# A helical minibinder against an Actinomycetota zinc protease

The starting design is an 88-residue minibinder of three helices, and its modelled complex gives it no reliable position on the target, a Zn-dependent protease with an MMP-like domain from Actinomycetota. All structures and binding effects described here are computed, and none has been measured.

The target sequence, which may be one domain of the protein: MCPQRFDELVSDALDLVPDELAKAMDNVVVLVADRNAEEPELLGLYEGIALTERDSWYAAGSLPDTITIYRGALLDTCDTEAQVVEEVAITVIHEIAHHFGIDDERLHDLGWG

The starting binder: SELDEMDKKLEELEKDFEEIMKKGGDKVDPEIAELVKRFIKSAEKLLDEMMKKVKNGKKVSRVMIPINYLYLLIIAFLVEELIKQANN

Computed backbone of the complex, before any changes:
């Protein structure tokens, strides 16, 4: 799958994110990379300061939070373009939880495994 | 019954939120309280849409259920934060 087609599928997946979640992600940038060097099977990565840890410093022009989507790892797990859209959407939704201060252990405890 | 379980959980979270706002609403971060209100409303709307599709014999999207679980998860997490704030 060429990178341009994957980017189109990511855009389709992002359109599935409800407006209320998108509004809450006002300063979050979505990036695409091939693989995480340290965890090649990782599907997504959130990097930034969660809302619950934030103070006024963040509004003073700090760098945006990022969600990175790993194309290589996602394509390894998907057989169809429809599965790619669904899996990217689920991955983005998972990483949005981190923006709200919910870590991977908490997600597992709440039954999102 | 999965939609029924989601509905029950959403009702519980809404009751918890209303009780927090009644007892300690002036102590909580208003931005977090507003997020909880918006997510409850969005979760109710999405759940109603899913329940209408099931009633009409239509297929529910495989993404709608995970999205609504994410709403419930976020609401639960933020309500816990509001409880901490209201008790301080």
């Amino acid at each position: 799958m060429c990178p341009q087609r994957f980017d189109e599928l990511v855009s389709d997946a992002l359109d599935l994110v409800p407006d209320e979640l998108a509004k809450a992600m006002d300063n979050v940038v979505v990036l695409v990379a091939d693989r995480n060097a340290e965890e090649p099977e990782l599907l997504g990565l959130y990097e930034g300061i969660a809302l619950t840890e934030r103070d006024s410093w963040y509004a003073a022009g700090s760098l945006p939070d990022t969600i990175t989507i790993y194309r290589g790892a996602l394509l390894d797990t998907c057989d169809t373009e429809a599965q790619v859209v669904e899996e990217v959407a689920i991955t983005v939704i998972h990483e949005i939880a981190h923006h709200f201060g919910i870590d991977d252990e908490r997600l597992h405890d709440l039954g999102w495994g | 019954s999965e939609l029924d379980e989601m509905d029950k959980k959403l009702e519980e979270l809404e009751k918890d939120f209303e009780e927090i706002m009644k007892k300690g609403g002036d102590k909580v971060d208003p931005e977090i309280a507003e997020l909880v209100k918006r997510f409850i409303k969005s979760a109710e709307k999405l759940l109603d849409e899913m329940m209408k599709k099931v009633k009409n014999g239509k297929k529910v999207s495989r993404v709608m259920i995970p999205i609504n679980y994410l709403y419930l998860l976020i609401i639960a997490f933020l309500v816990e934060e509001l409880i901490k704030q209201a008790n301080n």

Each candidate consists of replacements, chosen by a script, in the best binder so far, and is compared with that running best.

## Along the third helix

The first candidate carries V63Y and Y71M, adding an aromatic ring at one point on helix 3 and removing one at another. Neither original residue has an identifiable partner, since the starting placement is uncertain. Computed binding stays about level, and the starting design is retained. The candidate's placement is also unresolved, so contacts offer no explanation.

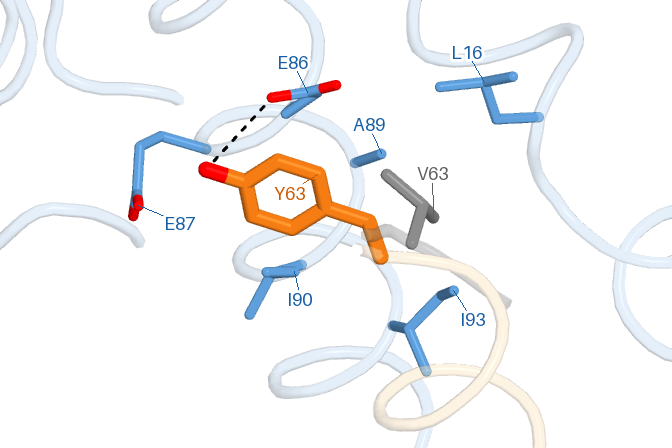
V63Y, with the old side chain in gray, the new one in orange, and target residues, including Glu86, Ile90 and Ile93, in blue. Dashes in these pictures mark polar contacts in a single prediction; some don't hold up in repeat predictions, and the text doesn't count them.

R62I and F77W, also on helix 3 and without known partners, remove a positive charge and enlarge a ring. This candidate is predicted to bind more weakly. It still finds no definite site, leaving the cause open.

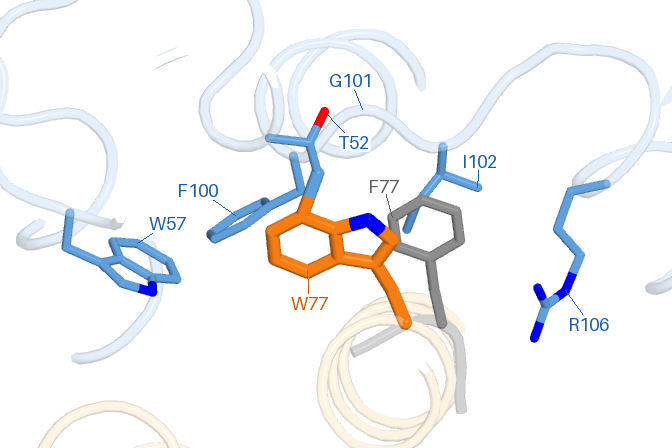
F77W shown with the target's Phe100, Gly101, Ile102 and Arg106.

K9V puts a small branched side chain on helix 1, while Y69K trades a ring on helix 3 for a flexible, charged chain. Again, no contacts can be assigned to the old residues. Computed binding goes up sharply, and the candidate becomes the running best. The binder now has a defined position, with helices 2 and 3 against the target, yet its Val9 has no lasting contact and its Lys69 only grazes the target's Trp112. Losing the bulky tyrosine may let helix 3 settle, but the new contacts do not explain the gain, and neither replacement is tested alone.

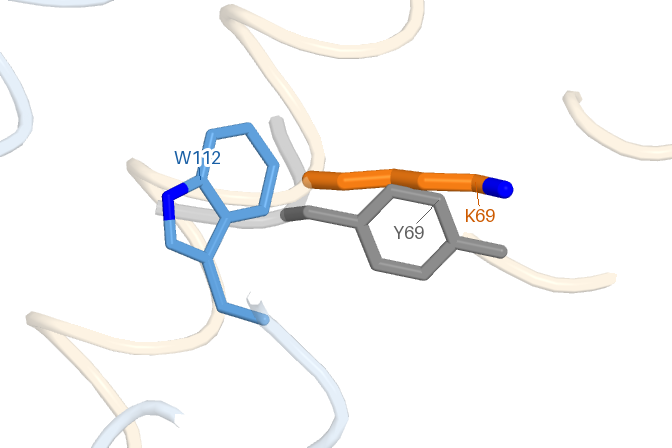
Y69K shown with the target's Trp112.

## The hydrophobic face and its charged borders

S42L, L73D and E80P come together. In the running best, the binder's Ser42 lies against the target's Glu20, its Leu73 against the target's Leu110 and Trp112, and its Glu80 forms a salt bridge with the target's Arg106. The combination is computed to be strongly unfavorable, and the defined placement disappears. Aspartate would be costly to bury among nonpolar residues, and proline both removes a charge and tends to disrupt a helix, though the larger residue at position 42 could also contribute.

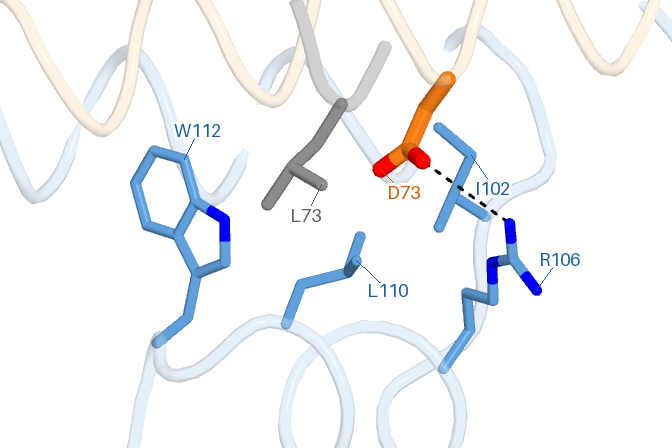
L73D with the target's Ile102, Arg106, Leu110 and Trp112.

The next candidate combines F39Y, R62T and Y71L. On helix 2, the binder's Phe39 sits among the target's Glu20, Leu21, Ala24 and Phe100. On helix 3, its Arg62 makes a salt bridge to the target's Glu86, and its Tyr71 covers the target's Pro18 and Leu21. A much weaker binder is expected, and no dependable complex emerges. Both original rings meet the same target leucine, so adding a hydroxyl to one and removing the other may disturb a shared patch of packing.

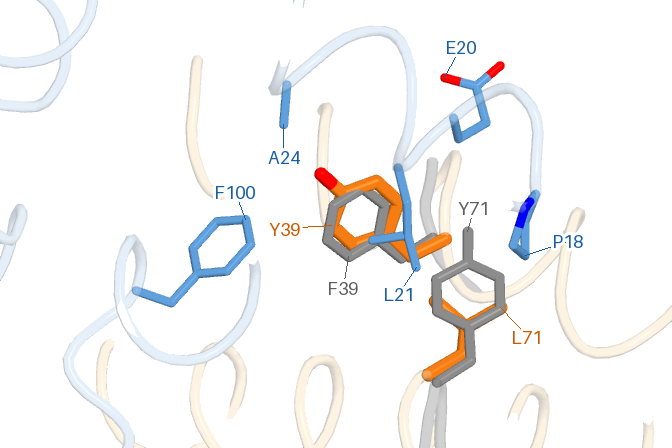
F39Y and Y71L with the target's Pro18, Glu20, Leu21, Ala24 and Phe100.

R62K and E80L alter the residues at either end of helix 3 that pair with the target's Glu86 and Arg106, respectively. Computed binding goes down steeply, and the binder's position becomes uncertain. Lysine keeps its predecessor's charge whereas leucine cannot form a salt bridge, which makes E80L the likelier cause on chemical grounds.

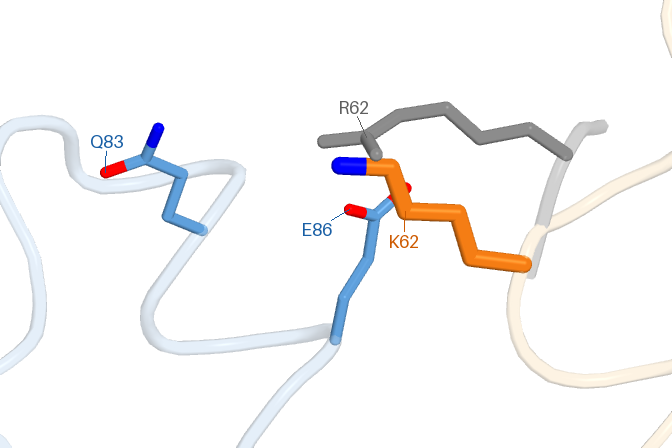
R62K with the target's Gln83 and Glu86.

R62K returns with S42A and P66I. Beforehand, the binder's Arg62 pairs with the target's Glu86, its Ser42 meets the target's Glu20, and its Pro66 rests on the target's Ile90 and Trp112. The candidate is predicted to bind far more weakly. Alanine and isoleucine keep the old partners, while the lysine moves to the target's Ile90. Farther along helix 3, the binder's Leu73 and Ile74 lose the target's Trp112 and Ile102, respectively. Added bulk at position 66 may lever the helix away, although that replacement is not isolated.

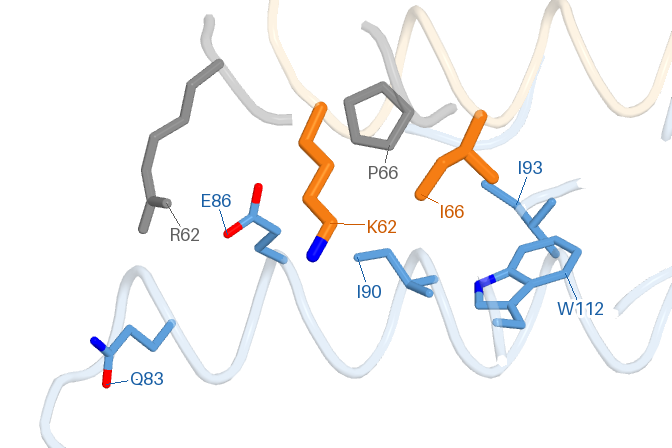
P66I and R62K with the target's Glu86, Ile90, Ile93 and Trp112.

L46M and I67T change two binder residues that touch the target's Pro18, and the isoleucine also reaches the target's Leu16 and Ile93. The pair is computed to be unfavorable. Methionine preserves the leucine's contact, but threonine retains only the target's Ile93. A smaller, more polar side chain probably covers this nonpolar patch less well.

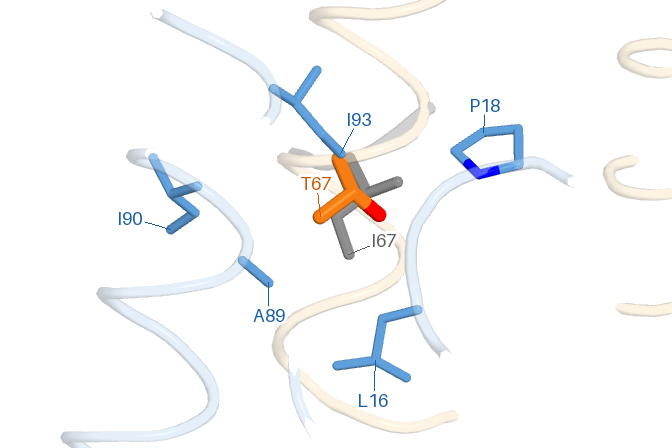
I67T with the target's Leu16, Pro18, Ile90 and Ile93.

D7K and F17Y, at helix 1 positions with no persistent target contact, accompany R62K, at the salt bridge to the target's Glu86. Predicted binding is essentially unchanged, and the running best stands. The binder's Lys62 merely brushes that glutamate, so the bridge appears dispensable, unless the other replacements compensate. This suggests that the earlier losses involving R62K owe more to E80L in one case, and to S42A or P66I in the other.

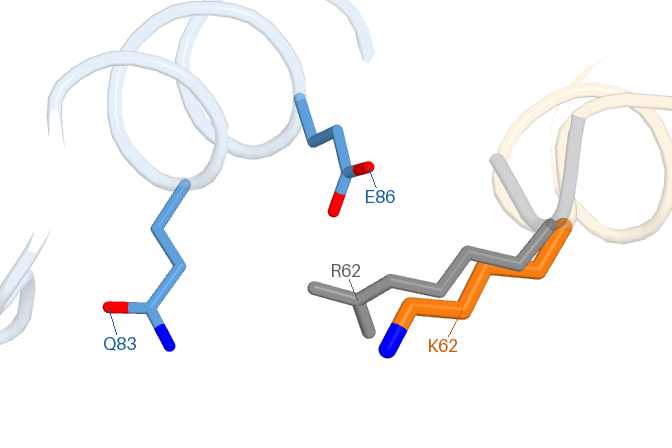
R62K shown beside the target's Gln83 and Glu86.

## The surface around the target's His94 and Phe100

R62N, I74E and F77D all lie on helix 3. The arginine pairs with the target's Glu86, the isoleucine nestles among the target's Leu21, Ala97, Phe100 and Ile102, and the phenylalanine lies over the target's Gly101, Ile102 and Arg106. Computed binding drops a long way, and the binder can no longer be placed reliably. The probable reason is that two carboxylates would have to shed water to face a largely hydrophobic surface.

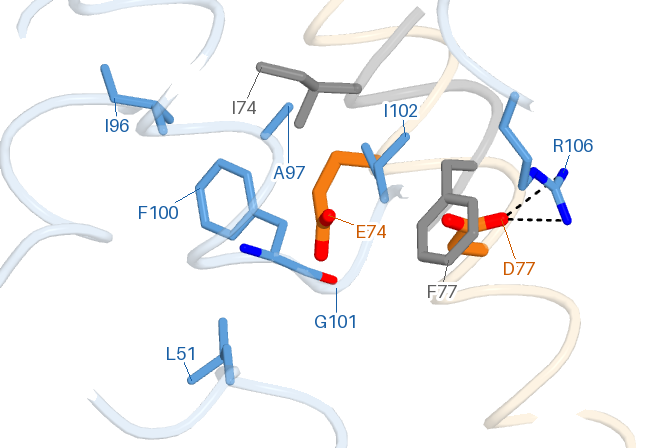
I74E and F77D with the target's Ala97, Phe100, Ile102 and Arg106.

Another candidate joins I74E, in that same nonpolar cluster, with R38K and I67V. The binder's Arg38 leans on the target's Glu20, and its Ile67 spans the target's Leu16, Pro18 and Ile93. This is expected to be a weaker binder. The glutamate keeps only the target's Leu21 and Phe100, and the valine only the target's Pro18. The whole binder shifts, and its Leu35 and Phe39 give up hydrophobic contacts. In exchange, its Lys38 forms a salt bridge and its Ser42 a hydrogen bond with the target's Glu20, while its Arg62 pairs with the target's Glu87. These polar gains apparently fail to repay the lost packing.

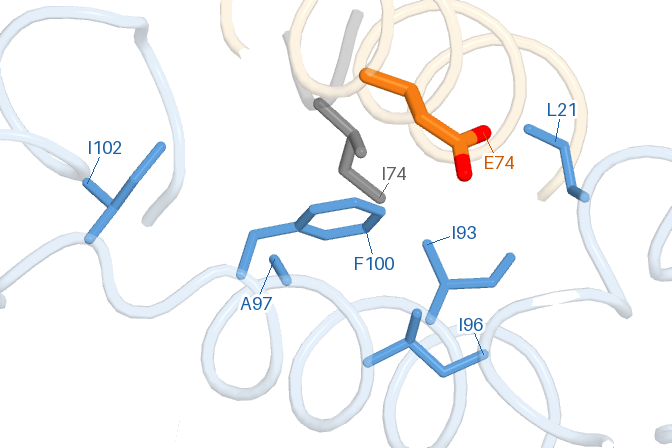
I74E with the target's Leu21, Ala97, Phe100 and Ile102.

K22A on helix 1 and S61P in the loop before helix 3 affect residues without stable target contacts. With them comes L70Y, replacing a leucine that touches the target's Ile93, His94 and Trp112. The candidate is predicted to bind more tightly and becomes the running best. The binder's Tyr70 lies against the target's Ile93, His94 and Leu107 and hydrogen-bonds to the histidine. Nearby, the target's Trp112 now meets the binder's Lys69 and Leu72 instead of its Pro66 and Leu73, and the binder's Ile67 loses the target's Ile93. A ring with a polar tip plausibly suits a histidine set among hydrophobic residues, although the alanine or proline could help by steadying the fold.

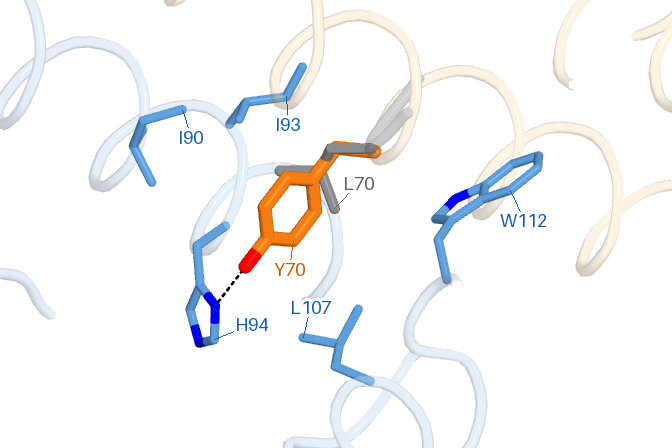
L70Y with the target's Ile93, His94, Leu107 and Trp112.

## The central helix and its flanking contacts

M6R and K69L replace binder residues that both touch the target's Trp112, while F77W enlarges the ring over the target's Gly101 and Ile102. Together they are computed to be highly unfavorable. The leucine keeps its partner, and the new tryptophan adds contact with the target's Arg106 and a hydrogen bond to the backbone of the target's Phe100. However, the binder's Arg6 has no steady partner, its Leu72 leaves the target's Trp112, and its Leu46 leaves the target's Pro18. The lost nonpolar packing may outweigh the local additions.

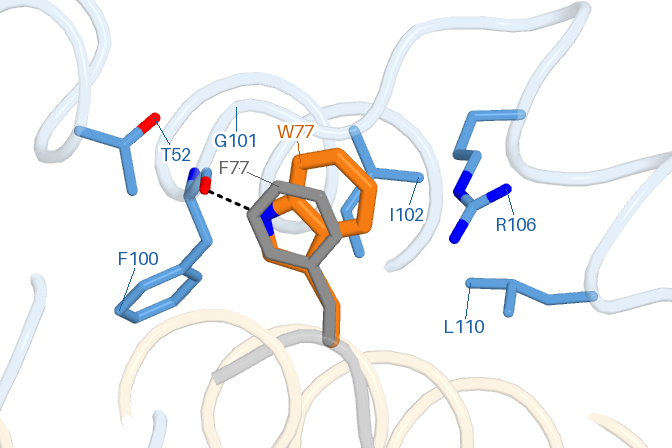
F77W with the target's Phe100, Gly101, Ile102 and Arg106.

S42Y enlarges the binder's serine beside the target's Glu20, and Y70N shortens the residue that contacts the target's Ile93, His94 and Leu107. Much weaker binding is predicted, with no settled arrangement of the two proteins. Asparagine is polar but probably too short to reproduce tyrosine's packing and hydrogen bond, and a ring at position 42 may crowd the interface.

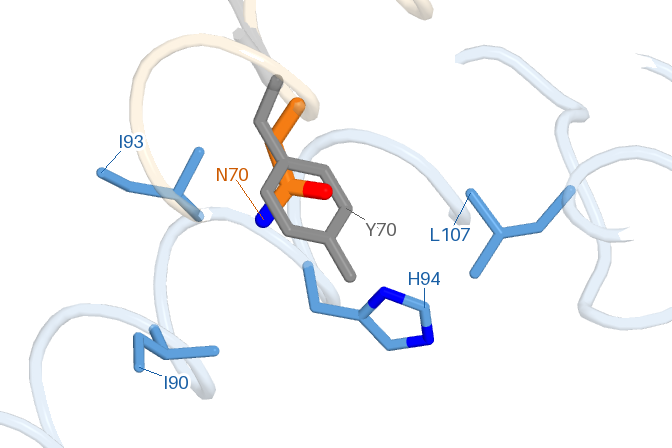
Y70N with the target's Ile90, Ile93, His94 and Leu107.

E2D, P66T and E81Q follow. Neither binder glutamate has a regular partner, and the proline touches the target's Ile90. Computed binding goes up, making this the running best. Threonine keeps the proline's contact, the aspartate skims the target's Trp112 and Gly113, and the glutamine just reaches the target's Thr52. The binder's Ile67 also regains the target's Ile93, and its Tyr70 extends to the target's Leu110. Threonine restores a backbone NH with less bulk than the isoleucine tried earlier, which might seat the helix better, but the credit cannot be divided among the replacements.

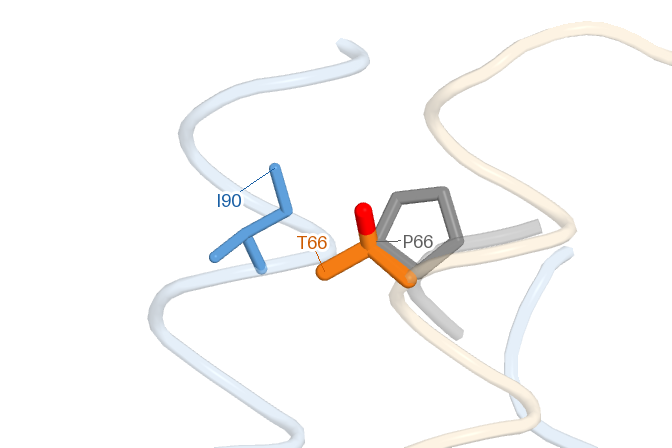
P66T with the target's Ile90.

In a candidate with E5H, I74M and F77Y, the outgoing glutamate hydrogen-bonds to the backbone of the target's Gly113. The isoleucine fits among the target's Leu21, Ala97, Phe100 and Ile102, and the phenylalanine covers the target's Gly101 and Ile102. The result is expected to be a far weaker binder, and its contacts cannot be resolved. The helix 3 replacements look conservative, so either shape matters closely there or the helix 1 hydrogen bond is important, and possibly both.

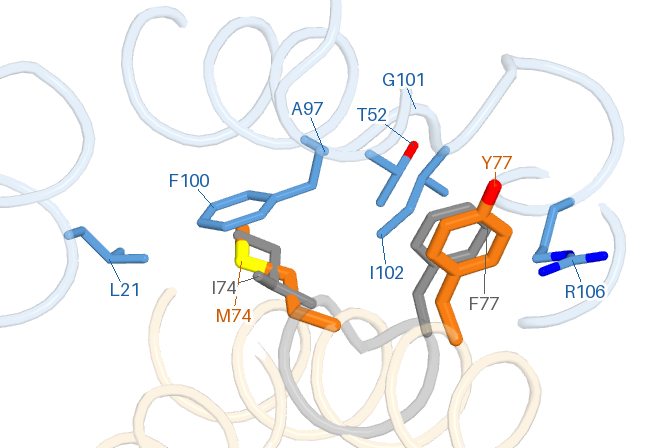
I74M and F77Y with the target's Leu21, Ala97, Phe100, Gly101 and Ile102.

E5D, Y70S and I74A each shorten a binder side chain, at the hydrogen bond to the target's Gly113, the ring against the target's His94, and the cluster around the target's Phe100, respectively. Computed binding falls heavily, and no trustworthy placement remains. The shorter residues probably cannot reach their partners, leaving gaps in the middle of the interface.

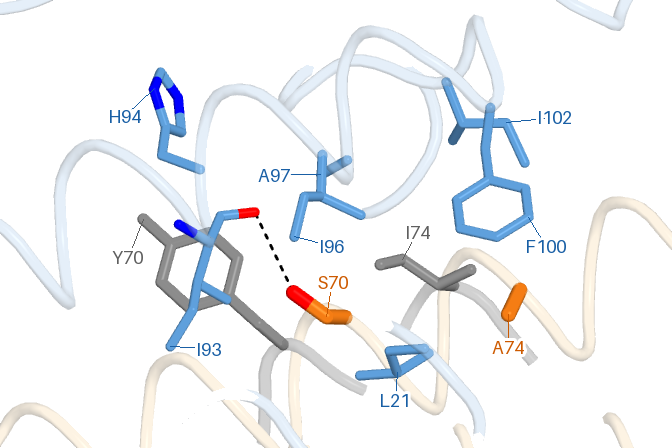
Y70S and I74A with the target's Leu21, Ile93, His94, Ala97 and Phe100.

## The interface as a whole

The overall best design carries K9V and Y69K, then K22A, S61P and L70Y, then E2D, P66T and E81Q. It is predicted to bind far more tightly than the starting design, through a confidently modelled interface.

Its sequence: SDLDEMDKVLEELEKDFEEIMAKGGDKVDPEIAELVKRFIKSAEKLLDEMMKKVKNGKKVPRVMITINKYYLLIIAFLVEQLIKQANN

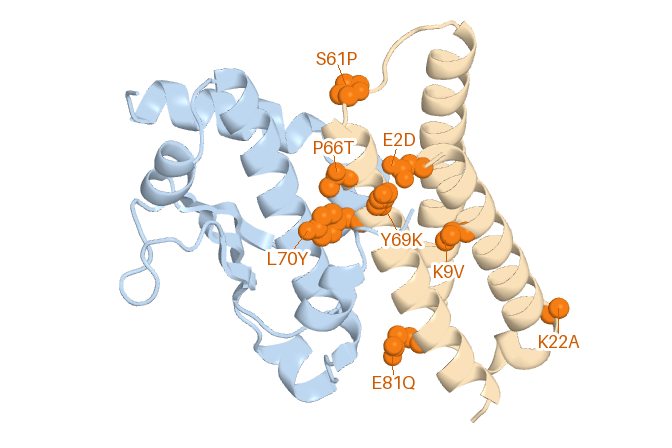
The final complex, with the target in pale blue, the binder in pale orange, and side chains that differ from the start as orange spheres.

The predictions favor a mostly hydrophobic face on helix 3, though every preference is inferred from combined replacements. The binder's Ile67 and Ile74 supply branched nonpolar side chains for the patches around the target's Pro18 and Phe100, and its Tyr70 offers a ring and a hydrogen bond to the target's His94. The binder's Tyr71, Leu73 and Phe77 extend this face, supported by its Phe39 and Leu46 on helix 2. At the edges, the binder's Met6, Lys69 and Leu72 lay aliphatic chains against the target's Trp112, while its Glu5 and Glu80 provide acidic partners for the target's Gly113 backbone and Arg106.

The predictions also favor modest side chains at binder positions 42 and 66, and appear to tolerate lysine at 62. They disfavor combinations that put acids at 73, 74 or 77, shrink 67, 70 or 74, or remove the charge at 80, as well as those that gain polar contacts at the expense of hydrophobic packing.